# Mutating a minibinder against a prophage tail fiber protein

The target was a prophage tail fiber N-terminal domain-containing protein from Enterobacterales.

Target sequence: MSVLISGVLTDGAGLPMSGYHIILKARQNTSAVVMRTVATVVTGSAGEYAFGAQTGRYDVYLRSCIEREYCVGDISVYDDSKPGTLNDFLTALDEGDLKPDVVKRFEEMVAQAQQSAEAAAESERQAGQHVADAQQIKSDCETLADNVQQNAEDV

Starting binder sequence: SREEMIKRLKELLKEAQEILESLKEQLAKVMSFMKIIPGDKNLMELKEDLTIAIIQVEVLINQYKKMIKKLES

The two are predicted to dock like this:
């Protein structure tokens, strides 16, 4: 029995995430944990997707054309699950979320998010320096072009 | 207690929302950088990293909101 998962992926700027691969990897309940890719769906030009998911527990990955694969969470699909968006399934409360230590788990998740944001801030600062260097090169080139034109006119 | 748990989750939600705002500001800066040097591989990778991080934090925020709503009901 498959459950329809459909919707539109948008980025943090509200723009469609076109051409992204949504990858479901099944968890195995064995003494040796093995992850297997069981589905791959590509978003359309408006970021749209639609696929059927069998019952089970999956880790969900996103990958763009730059071939980095990122886990964005996990989903559980039950026989009585209703059709919905990928985000509906990613944000659903499951039995792990009902354990007595749920607040501690959520504290850990925020701490991991903070670490990721700090790494991104460092990368953004470094990118800003590279852009500043490129802008200086462009300004230098414009000055040289002006000097060449002026010299030609003087001859 | 239930009320103490709700209070703590609301604090975590606020923290996650602040992280989300910071990531969105960083993404906006990176996108402006990409206008200056189009096609730069490092900027493209950083944009992707930020896009995914934003999705991850939005999932957390929605989970917190759903848990708070369940506990308040």
């Amino acid at each position: 029995m498959s459950v329809l998962i459909s919707g539109v992926l948008t980025d943090g700027a509200g723009l469609p995430m076109s051409g992204y691969h949504i990858i479901l990897k099944a968890r195995q309940n064995t003494s040796a944990v093995v992850m297997r890719t069981v589905a791959t769906v590509v978003t359309g030009s408006a970021g749209e997707y639609a696929f059927g998911a069998q019952t089970g527990r999956y880790d969900v990955y996103l990958r763009s054309c730059i071939e980095r694969e990122y886990c964005v969470g996990d989903i559980s699909v039950y026989d009585d699950s209703k059709p919905g968006t990928l985000n509906d399934f990613l944000t659903a409360l499951d039995e792990g979320d009902l354990k007595p230590d749920v607040v501690k788990r959520f504290e850990e998740m925020v701490a991991q998010a903070q670490q990721s944001a700090e790494a991104a801030a460092e990368s953004e600062r470094q990118a800003g320096q590279h852009v500043a260097d490129a802008q200086q090169i462009k300004s230098d080139c414009e000055t040289l072009a002006d000097n060449v034109q002026q010299n030609a006119e003087d001859v | 207690s239930r009320e103490e748990m709700i209070k703590r989750l609301k604090e975590l939600l606020k923290e996650a929302q602040e992280i989300l705002e910071s990531l969105k500001e960083q993404l906006a800066k990176v996108m402006s950088f990409m206008k200056i040097i189009p096609g730069d591989k490092n900027l493209m990778e950083l944009k992707e990293d930020l896009t995914i991080a934003i999705i991850q934090v939005e999932v957390l925020i929605n989970q917190y909101k759903k848990m708070i709503k369940k506990l308040e009901s």

All structures and binding effects here were computed, and none was measured.

## Round 1: F33Y/Q56R

We began with binder mutations F33Y/Q56R, which were predicted to improve binding and became the template. In the first helix, Y33 kept phenylalanine's packing against target E124, A127, G128 and V131, while its hydroxyl allowed a hydrogen bond to E124. In the second helix, R56 preserved the hydrogen bond to the target's C71 backbone but lost packing on V72. The added bond was a plausible source of the gain.

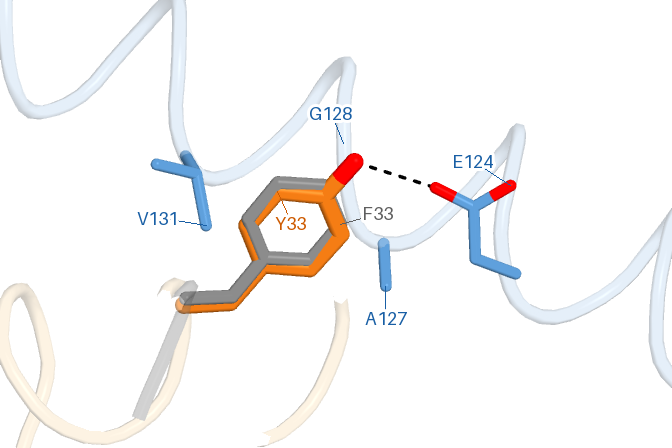
Binder F33Y beside target E124, A127, G128 and V131, with the old side chain gray, the new one orange and target residues blue. Dashes in these pictures mark polar contacts in a single prediction; the text counts only contacts that most of the models share.

## Round 2: L23A/E45Q

With L23A/E45Q, predicted affinity decreased sharply, so we kept the template. Binder L23 had rested on target A117, and binder E45 had formed a salt bridge with target R68. Alanine shortened one side chain and glutamine neutralized the other, but the complex was modelled too uncertainly to say what either then touched.

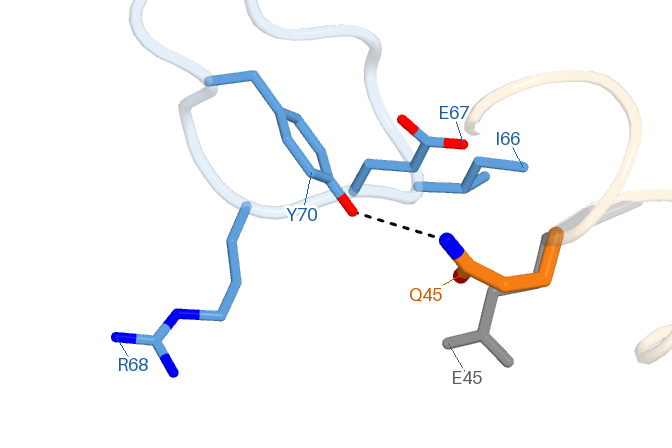
Binder E45Q near target I66, R68 and Y70.

## Round 3: I37L/L50R

I37L/L50R came out ahead in the prediction and was carried forward. In the binder's loop, L37 touched target V131 and A134, as isoleucine had. In the second helix, R50 stayed against target A120 and added a hydrogen bond to S116. Binder L60 and M67 also picked up target F106 and V102, respectively, although some polar contacts disappeared, including binder E45's salt bridge. Neither mutation could be credited alone.

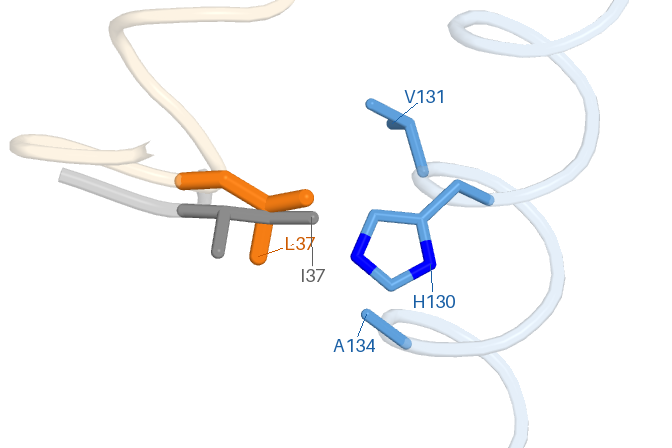
Binder I37L beside target H130, V131 and A134.

## Round 4: L23F/K29R

L23F/K29R was predicted to impair binding severely and was dropped. Binder R29 retained lysine's salt bridge to target E124, while F23 spread from target A117 onto A113. Meanwhile, binder I19, L60 and M67 each lost some packing. Perhaps the ring was too bulky for the helices to settle together. Both smaller and larger replacements for L23 had now accompanied large losses, though neither was tested alone.

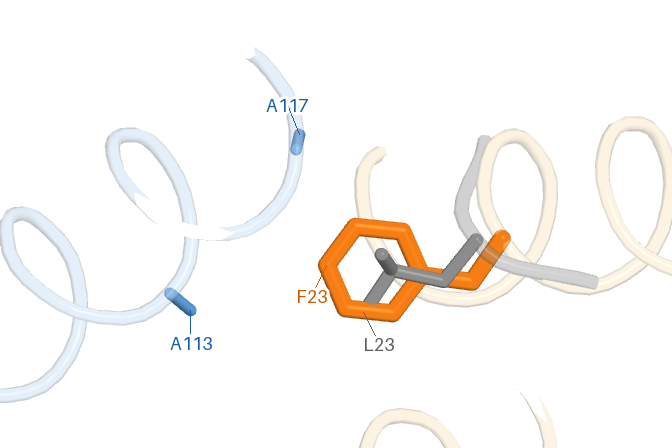
Binder L23F beside target A113 and A117.

## Round 5: E15K/Y64I

Predicted affinity increased with E15K/Y64I, giving us a new template. Binder E15 had only grazed target V110, whereas lysine laid its long side chain against V110 and Q114. Binder I64 kept target F106 but gave up tyrosine's contact with V102 and its hydrogen bond to the F106 backbone. Neighboring binder Q63 now reached F106 too. Better packing at either site might have outweighed the lost bond.

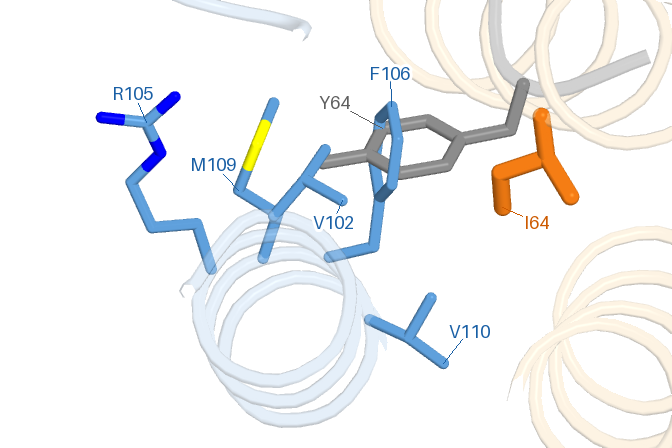
Binder Y64I near target V102, F106, M109 and V110.

## Round 6: R50L/V59T

R50L/V59T fell behind the template in the prediction. In that template, binder R50 hydrogen-bonded to target S123 and the A120 backbone; leucine could do neither and hardly reached A120. Binder T59 still touched target L90 and T91, but brought a hydroxyl to a contact that valine had kept nonpolar. Either change could have been costly, and we kept neither.

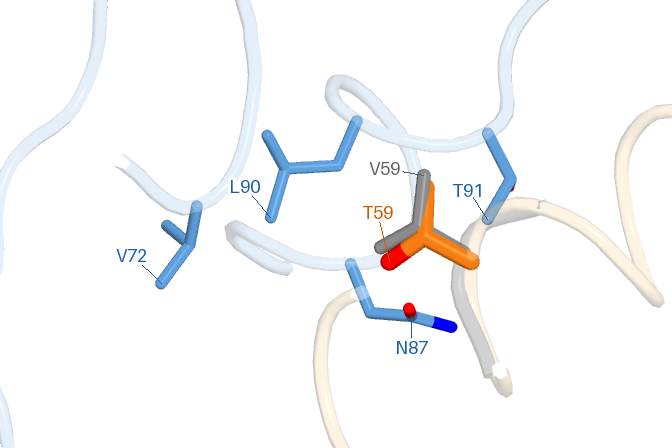
Binder V59T near target V72, N87, L90 and T91.

## Round 7: I52V/M67Q

I52V/M67Q was predicted to impair binding and was set aside. Binder I52 had spanned target L62, Y70 and V72, but the shorter valine reached only Y70. Near the binder's end, Q67 touched target V102 and F106 while losing methionine's contacts with L93, D97 and L98. Both changes reduced hydrophobic coverage, a likely reason for the decline.

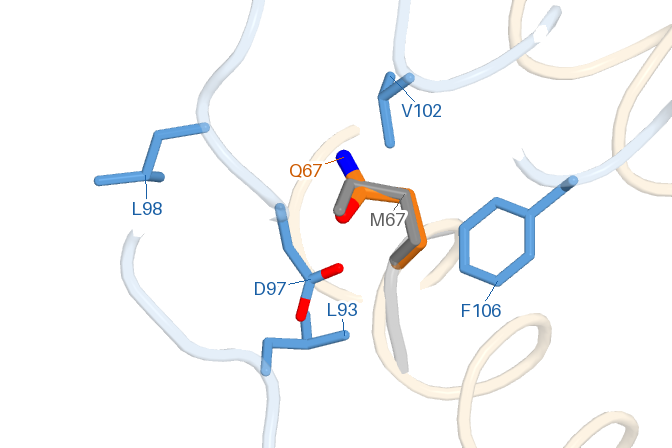
Binder M67Q near target L93, D97, L98, V102 and F106.

## Round 8: E45R/R56Q

E45R/R56Q left predicted affinity about the same, and the template stood. Binder E45 had only brushed target I66; arginine put a positive charge near target R68, with no evident net penalty. Binder Q56 bonded to the target's C71 backbone and packed on V72, just as R56 did in this template. That pointed toward F33Y as the source of the first round's gain, without isolating it.

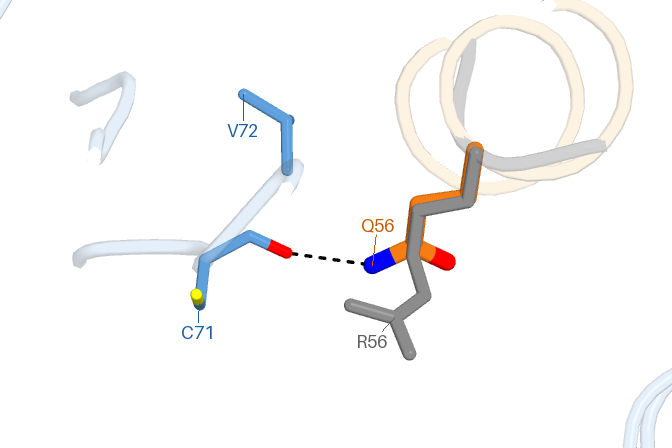
Binder R56Q beside target C71 and V72.

## Round 9: L43I/R56F

Predicted affinity decreased with L43I/R56F, which we did not keep. Binder position 43 made only glancing target contact with either side chain. Binder F56 packed against target V72 and M109, but could not hydrogen-bond to the C71 backbone, and binder E48 and I52 lost some packing. Since arginine and glutamine both supplied that bond, position 56 appeared to prefer a donor.

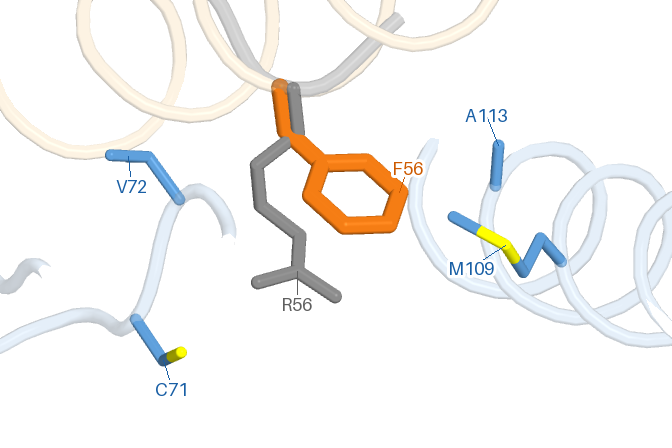
Binder R56F near target C71, V72, M109 and A113.

## Round 10: L27A/I55Q

L27A/I55Q came out far behind in the prediction and was discarded. Binder L27 had covered target G12, whereas alanine made no lasting contact. Binder I55 had packed against target M17 and V72; glutamine kept M17 and bonded to the T10 backbone, but lost V72. The new bond apparently could not pay for the lost hydrophobic packing.

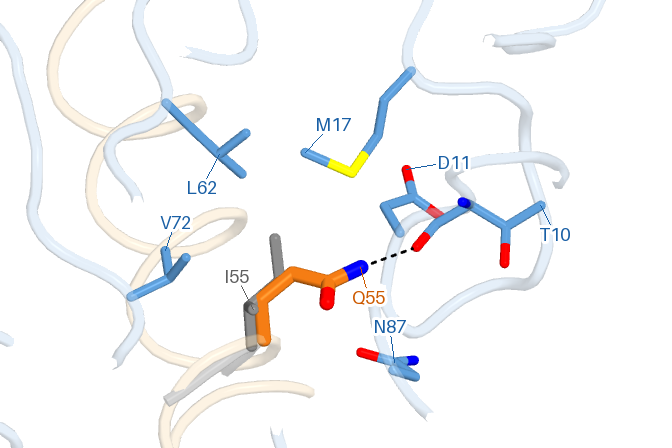
Binder I55Q near target T10, M17, L62 and V72.

## Round 11: R8Q/R50A

R8Q/R50A made little difference to predicted binding, so the template remained. In the first helix, Q8 kept target V103 but lost arginine's salt bridge to E107. Binder A50 gave up all steady target contact, while binder E45 regained its salt bridge to target R68. Neither arginine seemed essential, which cast more suspicion on V59T in round 6.

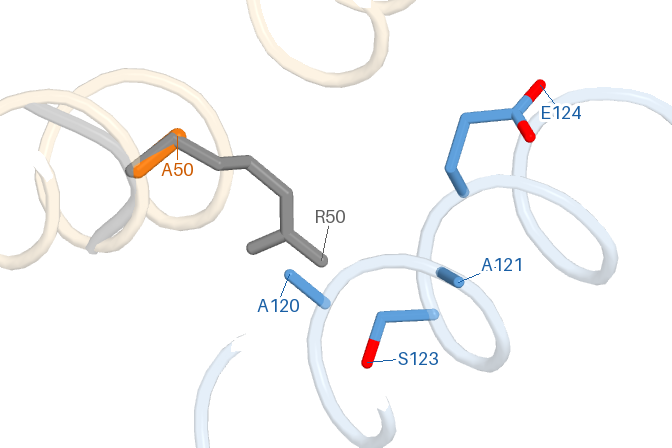
Binder R50A near target A120, A121, S123 and E124.

## Round 12: A16E/L60F

For A16E/L60F, predicted affinity decreased steeply, and we retained the template. Binder position 16, previously just brushing target V110, now held a charge near V110 and A113. Binder F60 touched target F106, M109 and V110, as leucine had, but binder L23, Q26 and Q63 lost contacts. An acid on a nonpolar surface, a crowding ring, or both might have disturbed the fit.

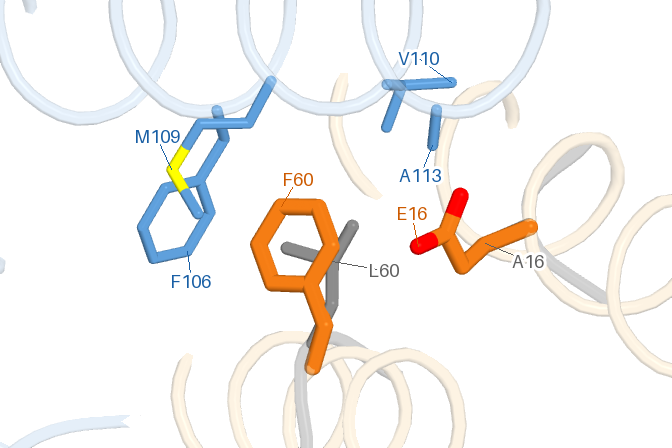
Binder L60F and A16E near target F106, M109, V110 and A113.

## Round 13: L60Y/M67G

L60Y/M67G was predicted to impair binding greatly and was also dropped. Binder Y60 kept target M109 but lost F106 and V110. Binder G67 abandoned nearly all of methionine's packing, only skimming target L93, and glycine also tends to destabilize helices. Both mutations withdrew from target F106, suggesting that coverage of this patch mattered.

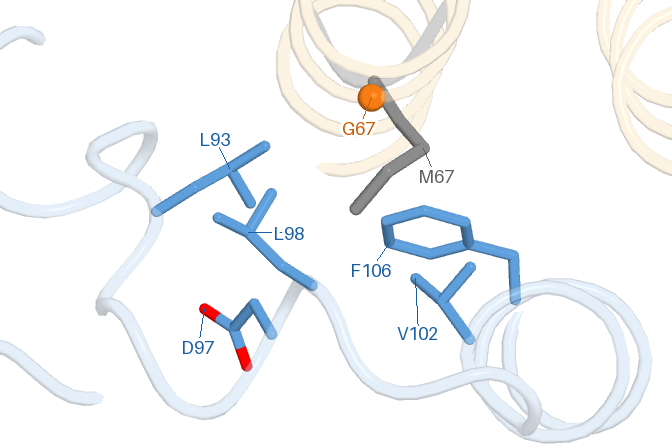
Binder M67G near target L93, D97, L98, V102 and F106.

## Round 14: L46K/E48D

L46K/E48D came out level in the prediction and was not adopted. Binder L46 had scarcely touched target S123 and A127; lysine hydrogen-bonded to the former and packed on the latter. The shorter binder D48 lost packing on target Y20 but preserved hydrogen bonds to Y20 and S64, so either acid seemed able to serve there.

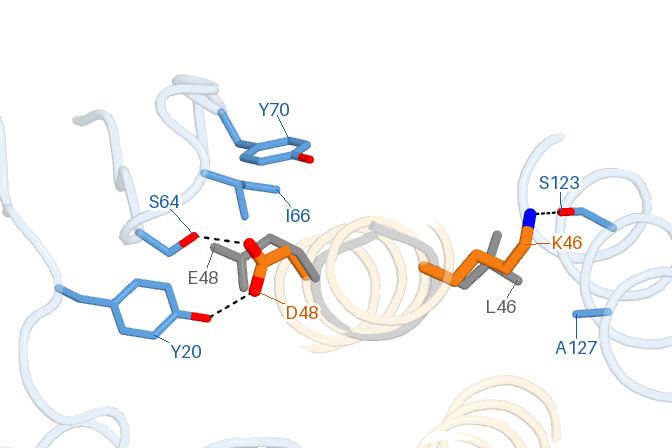
Binder E48D and L46K with target Y20, S64, I66, Y70, S123 and A127.

## Round 15: L27K/L37I

Predicted affinity was essentially unchanged by L27K/L37I, and so was our template. Binder K27 traded leucine's packing on target G12 for a salt bridge to D11. Binder I37 held target V131 but lost A134, and binder E48 shed some contacts. Gains and losses may have balanced, or these positions may simply have been tolerant.

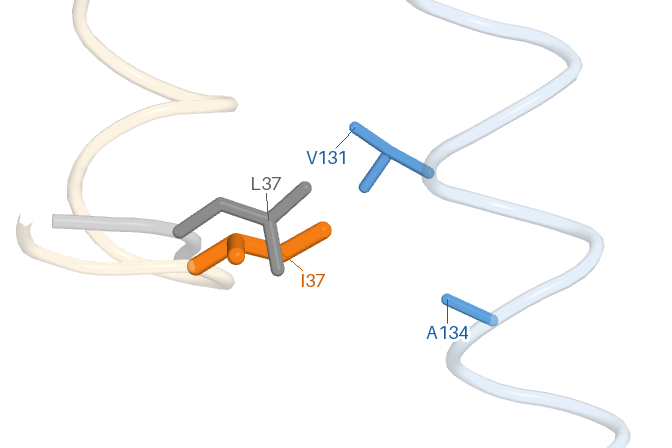
Binder L37I beside target V131 and A134.

## Round 16: L27V/R50F

L27V/R50F had no clear effect on predicted binding and was not carried forward. Binder V27 still covered target G12. Binder F50 replaced arginine's hydrogen bonds with packing across target A120 and E124, and binder E45 again paired with target R68. Position 50 had now accepted very different side chains, so its hydrogen bonds looked dispensable.

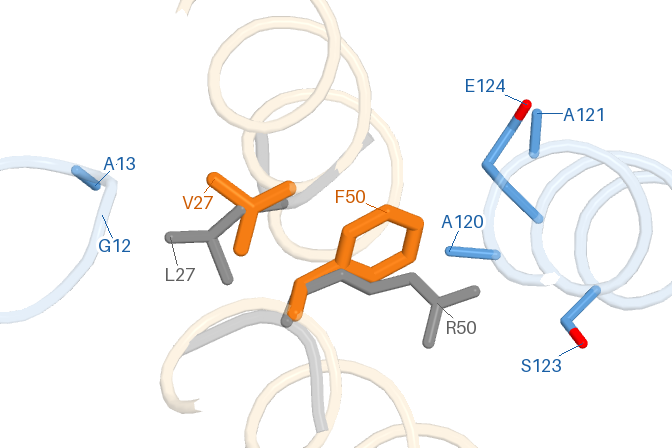
Binder R50F and L27V near target G12, A120, S123 and E124.

## Round 17: E45Y/Q63F

E45Y/Q63F came out behind in the prediction, leaving the template in place. Binder Y45 packed on target I66, which glutamate had only grazed. Binder F63 extended onto target A92, L93 and D97 but lost glutamine's hydrogen bond to the L90 backbone, while binder I52, V59 and M67 lost some packing. As at position 56, a ring may have been a poor trade for a backbone bond.

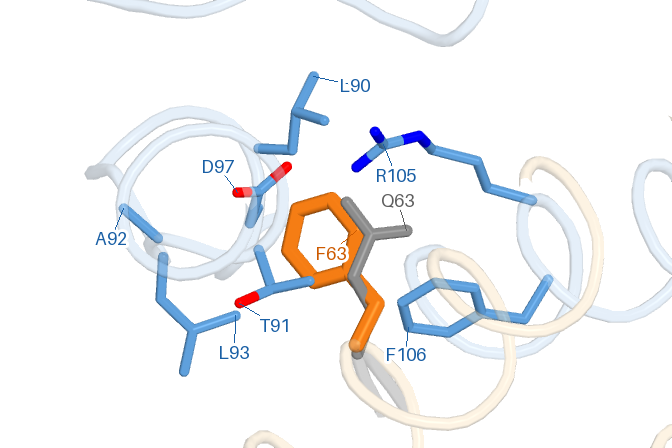
Binder Q63F near target L90, T91, A92, L93, D97 and F106.

## Round 18: L12V/L60T

L12V/L60T tied with the template in the prediction and was not kept. Binder V12 preserved leucine's contacts with target F106, E107 and V110. Binder T60 kept target F106 and M109 but lost V110, against which binder A16 now packed. Position 60 thus seemed to tolerate a smaller side chain more readily than a ring, though both rings had arrived with other mutations.

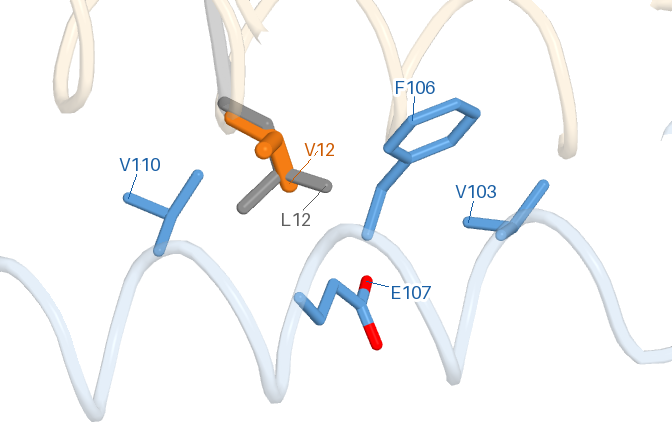
Binder L12V near target V103, F106, E107 and V110.

## What this target wants from a binder

The best design was the round 5 template, carrying E15K/F33Y/I37L/L50R/Q56R/Y64I. It came out far ahead of the start in the prediction, with a confidently modelled interface.

Final binder sequence: SREEMIKRLKELLKKAQEILESLKEQLAKVMSYMKILPGDKNLMELKEDRTIAIIRVEVLINQIKKMIKKLES

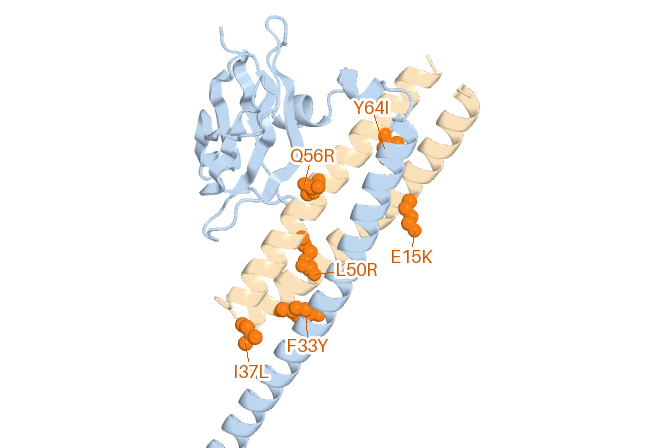
The final complex, with the target pale blue, the binder pale orange and side chains that differ from the start as orange spheres.

Because mutations came in pairs, preferences at single positions remained inferences. Along the target's long helix, the predictions favored aliphatic side chains at binder positions 12, 23 and 64, with leucine or the smaller threonine at 60. They favored lysine at binder 15 against target V110 and Q114, and tyrosine at binder 33, combining packing with a hydrogen bond to target E124.

On the binder's second helix, they favored isoleucines at 52 and 55 over the target's V72 patch, valine at 59 against target L90 and T91, and methionine at 67 across target L93, L98 and F106. Among these belonged hydrogen-bond donors at binder 56 and 63 for the target's C71 and L90 backbones, and an acid at binder 48 for target Y20 and S64. Binder positions 8, 46 and 50 offered more freedom, and 27 accepted leucine, valine or lysine.

The predictions argued against rings at binder 23, 56, 60 and 63, an acid at 16, and shorter or more polar replacements at 23, 52, 55, 59 and 67. Overall, they favored closely fitted hydrophobic packing with those backbone hydrogen bonds left intact.